# Design review of a minibinder against a bacterial YHS domain-containing protein

Target sequence: MPVSRRTALALALAWALPLLAGLPAPARAGGPPVLVDGAGLALEGHDPVAYFVDHKPREGHPDLAVRHQGVTYRFASMANRDAFLADPDRYLPQYGGFCAMAASEGVKYPADPRRFTVVDDRLYLNYNTAAEKAWRKDIPGHIAQADAKWPKVIDQPVQGQ

Starting binder sequence: QDLYMRAIVIVYERAQRERRENGEISEDEGDSSVSDAQVDAILDEAMRLYRRMRRLERRQQQQ

Structure prediction before any mutation:
């Protein structure tokens, strides 16, 4: 059966779609919504669950990784990985893993995964010990400010790099 | 708007740079070696810098 000219055009467009889908998306004017390294790894490979269950930062294993919404997370145990998979939003750091003190000031800074607080079952990170201490002086007030400002801050370029 | 966070970063990095230059910490010894008293001093200085930056910003807006 001869292929119609319309069918040939549809087939050509079908073959072109994988090439267009392979093009990188245009860079946004702002910065990324989640703090990751060049390979898409969050938290410098620290386990997001460990902050809640162990009350301290723990490095995850490269062999225990999960992709979640395009971001790679590592875990220190299979139990922590499984807990994350059951309810990722419970363990993800607030403000995309960026500095919470900076978010409360209306700006986007990286965070050190070793500078953390868990408050009302939510994980917050900070840029360094000075930012963390400023954060701890009024955690409820800073949360209120960061929550109010984050919808605009998320689109900003990252500072302090 | 962001003046306070910027002041914190400026004062912190200046203090750590001076400690490295004086041999008080190594080049890769960083945030974990900062004492509570040093952080308090950094935040006090950052607040003073922040207030000065805010005064200068207000003056420029009045011109």
């Amino acid at each position: 059966m001869p292929v119609s000219r319309r069918t040939a055009l549809a087939l050509a467009l079908a073959w072109a779609l994988p090439l267009l889908a392979g093009l990188p998306a245009p860079a946004r004017a702002g910065g990324p919504p989640v703090l990751v390294d060049g390979a898409g790894l969050a938290l410098e490979g620290h386990d997001p669950v460990a902050y809640f269950v162990d009350h301290k930062p723990r490095e995850g294993h490269p062999d225990l990784a999960v992709r979640h919404q395009g971001v790679t997370y590592r875990f220190a145990s299979m139990a922590n990985r499984d807990a994350f998979l059951a309810d990722p939003d419970r363990y993800l750091p607030q403000y995309g893993g960026f500095c919470a003190m900076a978010a409360s000031e209306g700006v986007k800074y990286p965070a050190d995964p070793r500078r953390f607080t868990v408050v009302d079952d939510r994980l917050y990170l900070n840029y360094n010990t000075a930012a963390e201490k400023a954060w701890r002086k009024d955690i409820p007030g800073h949360i209120a400010q960061a929550d109010a400002k984050w919808p605009k801050v998320i689109d900003q370029p990252v500072q302090g790099q | 708007q962001d003046l306070y966070m910027r002041a914190i970063v400026i004062v912190y990095e200046r203090a750590q740079r001076e400690r490295r230059e004086n041999g008080e910490i190594s080049e890769d010894e960083g945030d974990s070696s900062v004492s509570d008293a040093q952080v308090d001093a950094i935040l006090d200085e950052a607040m003073r810098l922040y207030r000065r930056m805010r005064r200068l910003e207000r003056r420029q807006q009045q011109q």

All structures and binding changes described here were computed predictions, not measurements.

## Asp2 to Pro and Met5 to Phe

The first variant changed Asp2 to Pro and Met5 to Phe, and predicted binding was enhanced. In the binder's first helix, Met5 had rested against target Ala102, Glu105, Val107, Tyr109 and Tyr127. Phe5 kept these neighbours, reached target Cys99 and Met101, and made a backbone hydrogen bond to Glu105, as did binder Tyr4. Pro2, in the opening loop, retained the contact with target Val107 and added Glu105.

The ring probably filled this largely hydrophobic patch better, and removing an acid near Glu105 may also have helped, but the effects could not be separated. This variant became the parent, the design on which further changes were built.

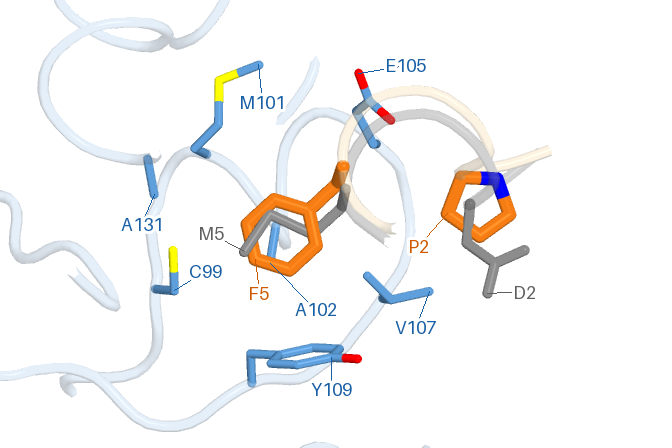
Met5 to Phe and Asp2 to Pro, with old side chains gray, new ones orange, and target residues including Met101, Glu105 and Val107 blue. In every panel, a dashed line is a polar contact in that particular model; only those that persist from model to model count as bonds in the text.

## Gln1 to Asn, Arg6 to Tyr and Arg17 to Gln

With Gln1 to Asn, Arg6 to Tyr and Arg17 to Gln, the binder was predicted to associate about as readily as the parent. Arg6, in the first helix, had lacked a stable partner, whereas Tyr6 lay against target Val107 and hydrogen-bonded to Gln159. Position 1 still only grazed the target, and position 17 stayed unengaged. Binder Pro2 lost its contacts and Tyr4 its hydrogen bond, perhaps offsetting the gain. The parent was kept.

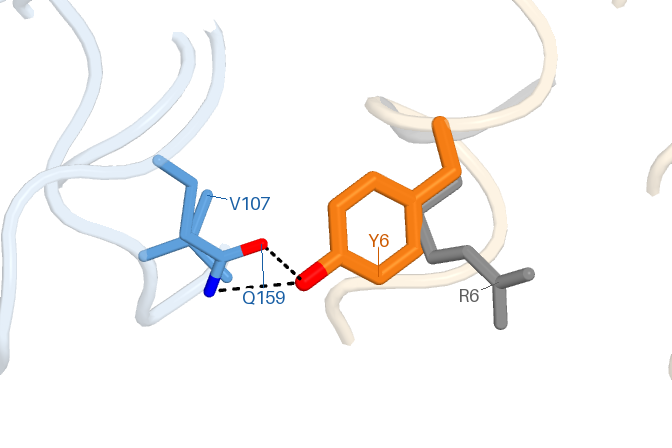
Arg6 to Tyr beside target Val107 and Gln159.

## Phe5 to Tyr and Asp36 to Phe

Judged against the parent, the variant with Phe5 to Tyr and Asp36 to Phe had a far looser predicted hold. No reliable bound arrangement emerged, and it was dropped. Asp36, in the second helix, had only brushed target Lys133, so the likelier cause was a hydroxyl forced into the snug site around binder position 5.

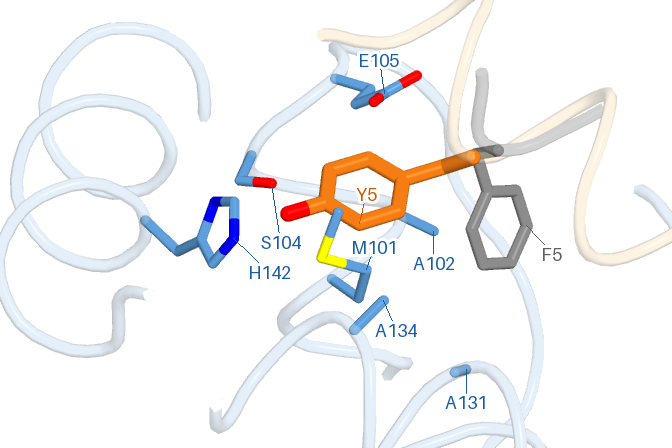
Phe5 to Tyr overlaid on the parent's pose, near target Met101, Ala102 and Glu105.

## Gln1 to Leu, Phe5 to Trp and Leu43 to Ala

Given Gln1 to Leu, Phe5 to Trp and Leu43 to Ala, the binder was expected to bind far worse. It could not be placed on the target with confidence, and the parent stayed. The terminal Gln1 had made little contact. Tryptophan may have been too bulky for the phenylalanine site, while alanine removed most of a second-helix side chain that had leaned on target Ala130 and Lys133.

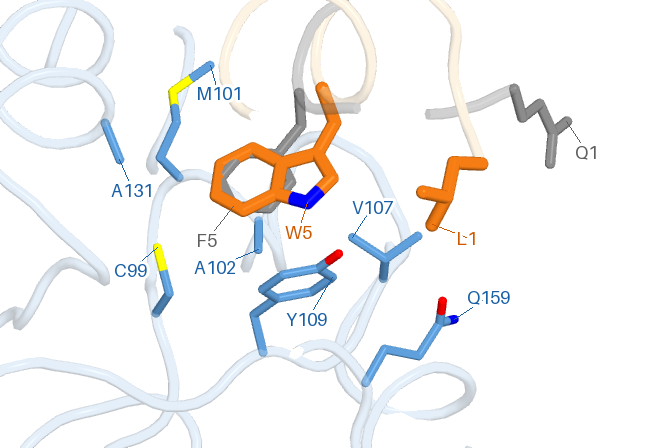
Phe5 to Trp and Gln1 to Leu, with target Cys99, Met101, Val107 and Tyr109.

## Gln1 to Lys, Phe5 to Leu and Val9 to Phe

The binder bearing Gln1 to Lys, Phe5 to Leu and Val9 to Phe was modelled as engaging less tightly than the parent. Leu5 kept target Ala102, Glu105 and Tyr109 but lost Cys99, Met101, Val107, Tyr127 and the backbone hydrogen bond. A helical turn along, Phe9 added target Ala131 to valine's contacts with Tyr109 and Tyr127, while binder Glu13 lost its hydrogen bond to Tyr127. Lys1 found no lasting partner. A ring at position 9 apparently could not replace one at position 5, and the changes were discarded.

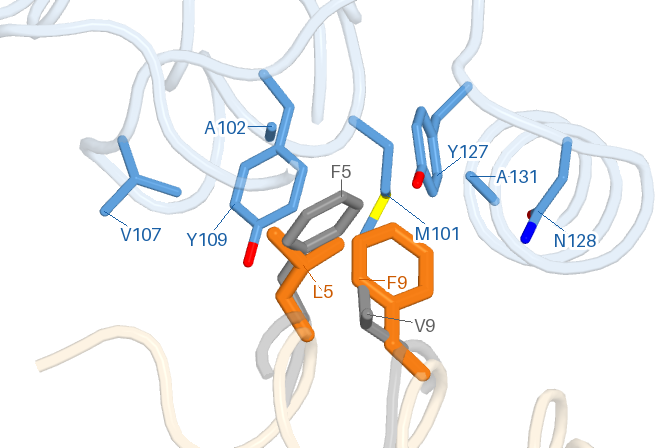
Phe5 to Leu and Val9 to Phe among target Ala102, Tyr109, Tyr127 and Ala131.

## Glu13 to Leu, Asp31 to Glu and Val39 to Leu

Between the parent and the variant with Glu13 to Leu, Asp31 to Glu and Val39 to Leu, the better predicted binder was by far the parent. The variant gave no trustworthy complex. In the parent, Asp31 reached from the loop between the helices to form a salt bridge with target Arg115 and hydrogen bonds with the side chain and backbone of Thr129. Glutamate kept the charge but may have been too long for that geometry. Leu13 also could not hydrogen-bond to target Tyr127, and Leu39 added bulk where the second helix met target Thr129, Ala130 and Lys133.

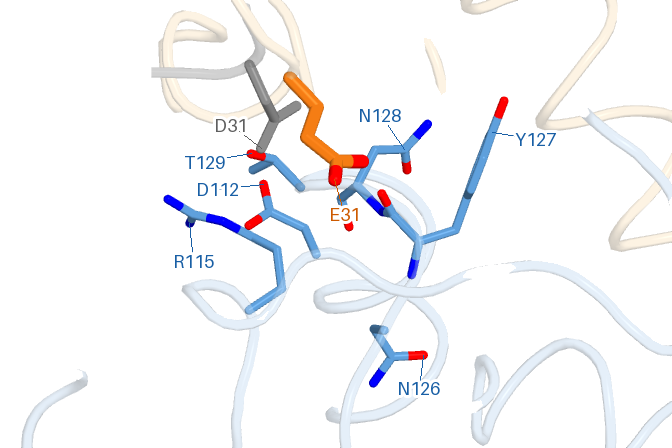
Asp31 to Glu overlaid on the parent's pose, near target Asp112, Arg115 and Thr129.

## Ile8 to Glu, Glu13 to Phe and Asp31 to Leu

This variant combined Ile8 to Glu, Glu13 to Phe and Asp31 to Leu, and computed binding was greatly diminished. Its placement was uncertain, and it was set aside. Glu8 put a charge where the first helix had made nonpolar contact with target Ala130, while the other changes removed the polar partners of target Tyr127, Arg115 and Thr129. Any of these mismatches could have contributed.

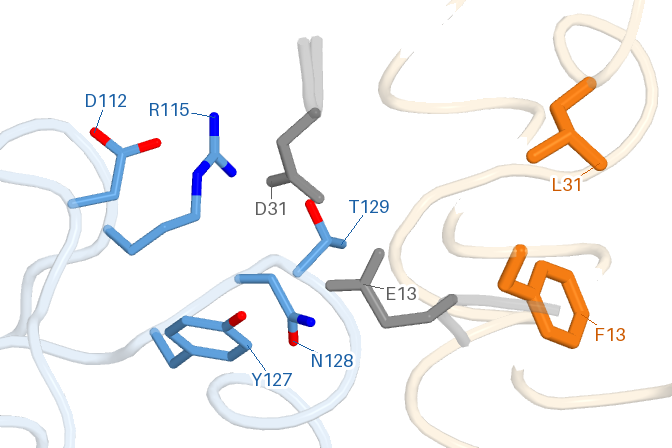
Asp31 to Leu and Glu13 to Phe overlaid on the parent's pose, with target Arg115, Tyr127 and Thr129.

## Arg6 to Tyr, Ala15 to Ile and Val39 to Ala

With Arg6 to Tyr, Ala15 to Ile and Val39 to Ala, the binder was predicted to associate more readily than the parent. Tyr6 again met target Val107 and Gln159, this time with binder Pro2 keeping its contacts. Ile15, in the first helix, did not engage the target. Ala39 gave up target Thr129 and Ala130 but kept Lys133. Around it, binder Val34 settled against Thr129, Asp36 gained a salt bridge to Lys133, and Asp40 pressed against the same lysine.

The smaller residue at position 39 may have let its neighbours seat better, although no change was tested alone. This variant became the new parent.

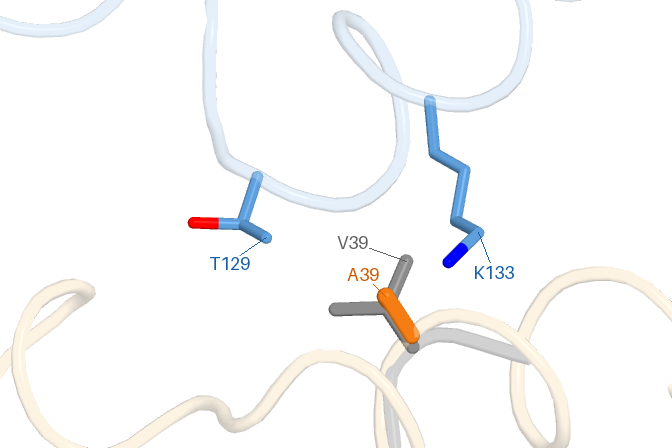
Val39 to Ala beside target Thr129 and Lys133, with the previous binder overlaid on the new pose.

## Phe5 to Tyr, Val9 to Tyr and Glu13 to Val

Against the new parent, the variant with Phe5 to Tyr, Val9 to Tyr and Glu13 to Val had a much looser predicted grip. It yielded no dependable binding mode and was dropped. All these changes lay on the first helix's contact face. The tyrosines may have crowded the target surface from Met101 to Tyr127, and valine could not supply glutamate's hydrogen bond to Tyr127.

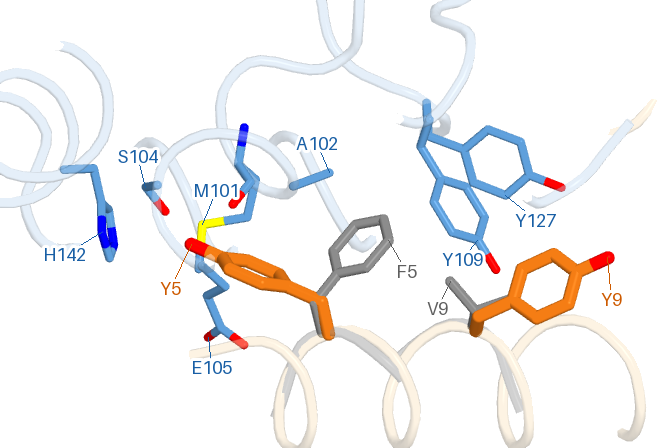
Phe5 to Tyr and Val9 to Tyr overlaid on the parent's pose, near target Met101, Tyr109 and Tyr127.

## Phe5 to Ser, Glu13 to Arg and Asp36 to Glu

Once given Phe5 to Ser, Glu13 to Arg and Asp36 to Glu, the binder was expected to bind far worse. No convincing complex formed, so the parent stood. Serine probably left the hydrophobic site largely empty. Arg13 also reversed the charge facing target Tyr127, and Glu36 lengthened a side chain already paired with target Lys133.

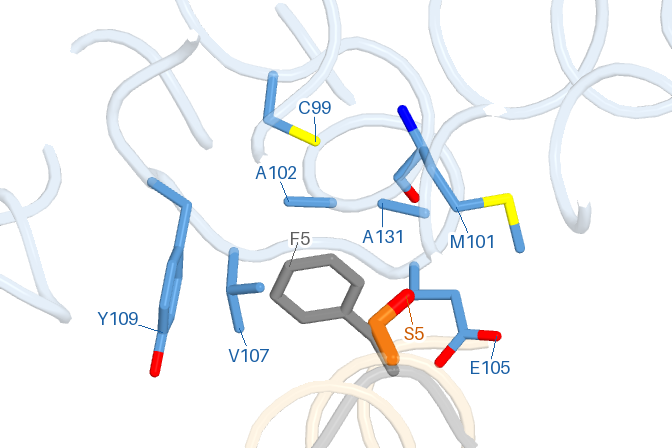
Phe5 to Ser overlaid on the parent's pose, among target Cys99, Met101, Val107 and Tyr109.

## Asp31 to Asn and Ala39 to Gln

The binder bearing Asp31 to Asn and Ala39 to Gln was predicted to engage less tightly than the parent. Asn31 stayed against target Asn128 and hydrogen-bonded to the Tyr127 backbone, but lost the links to Arg115 and Thr129. Gln39 reached target Thr129, while binder Val34 and Asp40 lost their packing. Because asparagine is close to aspartate in size, the result suggested that the charge mattered, though added bulk at position 39 could have shared the blame. Neither change was kept.

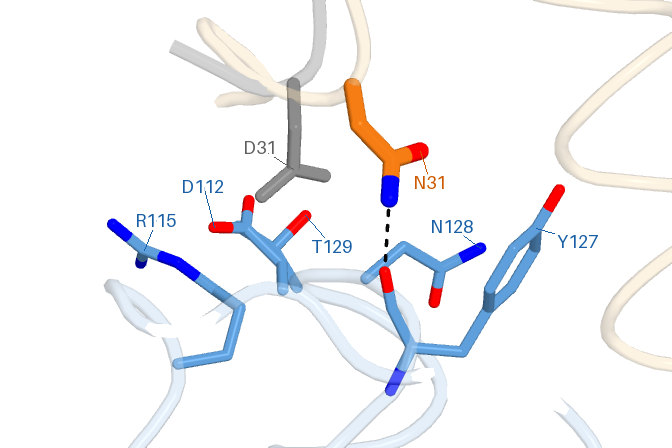
Asp31 to Asn with target Arg115, Tyr127, Asn128 and Thr129.

## Pro2 to Asn, Asp31 to Tyr and Ala39 to Glu

Of the parent and the variant with Pro2 to Asn, Asp31 to Tyr and Ala39 to Glu, the parent was much the better predicted binder. Asn2 preserved proline's contacts, but Tyr31 only skimmed the aspartate's site. Glu39 gained a hydrogen bond to target Thr129 and a salt bridge to Lys133, while binder Phe5 and Tyr6 lost their hydrogen bonds. The new polar contacts apparently could not make up for the lost loop anchor.

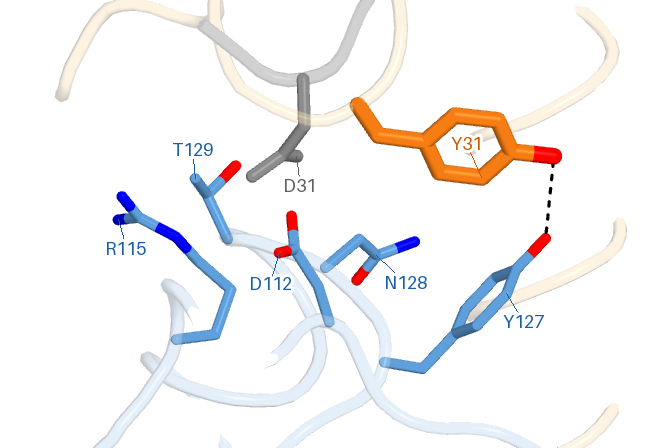
Asp31 to Tyr near target Asp112, Arg115 and Thr129.

## Gln1 to Lys, Tyr12 to Phe and Ile42 to Leu

Here Gln1 to Lys, Tyr12 to Phe and Ile42 to Leu were examined, and predicted binding was diminished. Position 1 still grazed target Glu105, position 12 in the first helix still met Asn128, and position 42 in the second still met Ala130. The contacts did not explain the decline. The parent was retained.

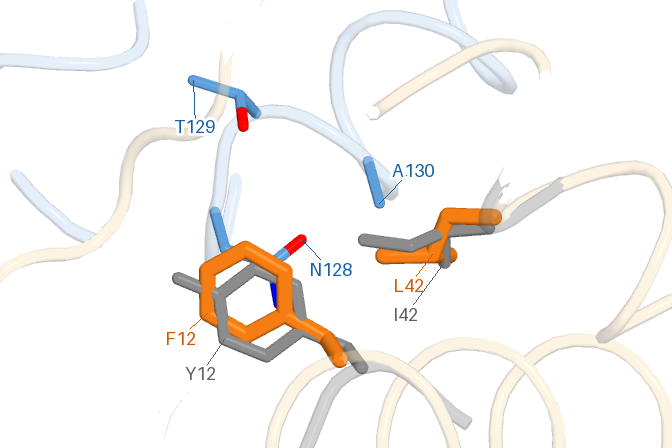
Tyr12 to Phe and Ile42 to Leu beside target Asn128, Thr129 and Ala130.

## Leu3 to Val, Ala39 to Phe and Gln61 to Ser

With Leu3 to Val, Ala39 to Phe and Gln61 to Ser, the binder was modelled as associating far less readily than the parent. Positions 3 and 61 had little or no contact before or after. Phe39 spread beyond target Lys133 to Ala130, Ala134 and Lys137, but binder Pro2 lost touch with target Glu105, and binder Phe5 and Tyr6 lost their hydrogen bonds. The large ring may have shifted the binder, gaining local contact at the first helix's expense. The variant was discarded.

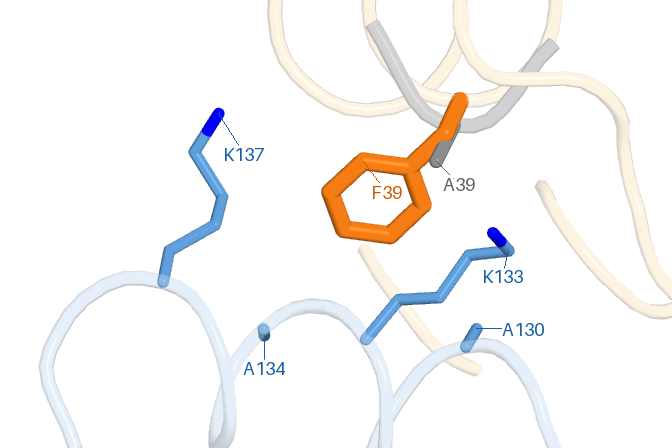
Ala39 to Phe with target Ala130, Lys133, Ala134 and Lys137, the parent overlaid on the variant's pose.

## Asp31 to Gln, Leu43 to Tyr and Glu57 to Val

Compared with the parent, the variant with Asp31 to Gln, Leu43 to Tyr and Glu57 to Val had a far looser computed hold. Gln31 lost the bonds to target Arg115 and Thr129 and merely brushed Tyr127 and Asn128. Tyr43 kept target Lys133, Ala134 and Lys137 but left Ala130, and binder Asp36 lost its salt bridge. Position 57 remained unengaged. The weakened loop was a plausible cause, perhaps compounded by the larger residue at position 43, and the parent stayed.

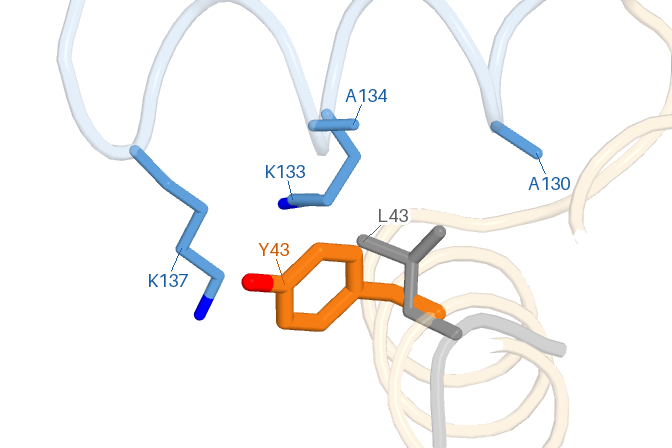
Leu43 to Tyr beside target Ala130, Lys133, Ala134 and Lys137.

## Tyr6 to His, Glu57 to Gln and Gln60 to Arg

Given Tyr6 to His, Glu57 to Gln and Gln60 to Arg, the binder was expected to bind about as well as the parent. His6 exchanged target Val107 and Gln159 for Tyr109, and binder Phe5 picked up target Tyr127. Positions 57 and 60, late in the second helix, had no persistent contacts. The hydrogen bond to Gln159 therefore seemed dispensable. The parent was kept.

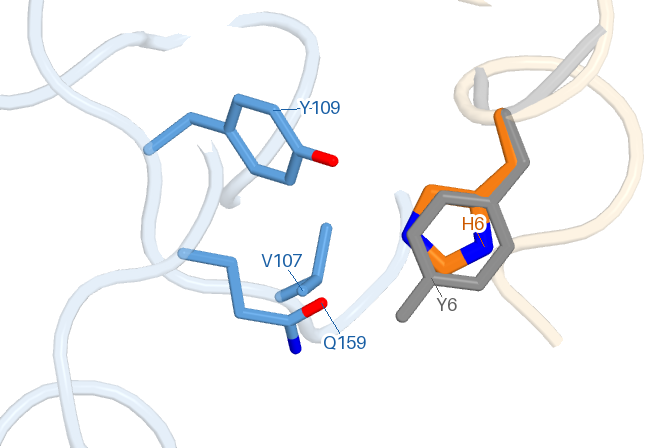
Tyr6 to His with target Val107, Tyr109 and Gln159.

## The resulting design and what the predictions favored

The best design carried Asp2 to Pro, Met5 to Phe, Arg6 to Tyr, Ala15 to Ile and Val39 to Ala. It was predicted to bind better than the starting design, with a confidently modelled interface.

Final binder sequence: QPLYFYAIVIVYERIQRERRENGEISEDEGDSSVSDAQADAILDEAMRLYRRMRRLERRQQQQ

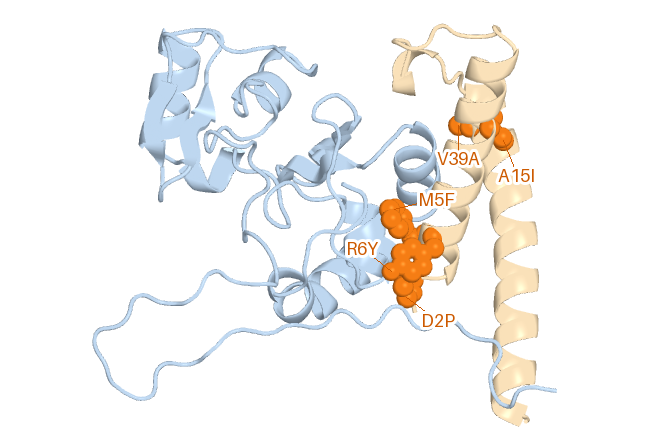
The final complex, with the target pale blue, the binder pale orange, and side chains that differ from the start as orange spheres.

Every variant combined changes, so preferences at single positions remained inferences. Most clearly, the predictions favored a hydrophobic anchor and a polar one. At binder position 5, phenylalanine suited the target patch around Met101, Ala102, Val107 and Tyr109. Designs with methionine or leucine did less well, and those with tyrosine, tryptophan or serine did far worse. At binder position 31, aspartate offered the charge and reach for target Arg115 and Thr129, and every replacement, even glutamate or asparagine, accompanied weaker predicted binding.

Along the first helix, the favored design kept aliphatic Ile8 and Val9, Tyr12 against target Asn128, and Glu13 as a hydrogen-bond partner for target Tyr127, although Glu13 was only ever changed together with an anchor. Binder position 6 was more tolerant.

On the second helix, the predictions favored a small residue at position 39, aspartates at 36 and 40 around target Lys133, and Ile42 and Leu43 against target Ala130. They argued against enlarging position 39, and against gaining contacts elsewhere at the cost of those made by binder Phe5 or Asp31.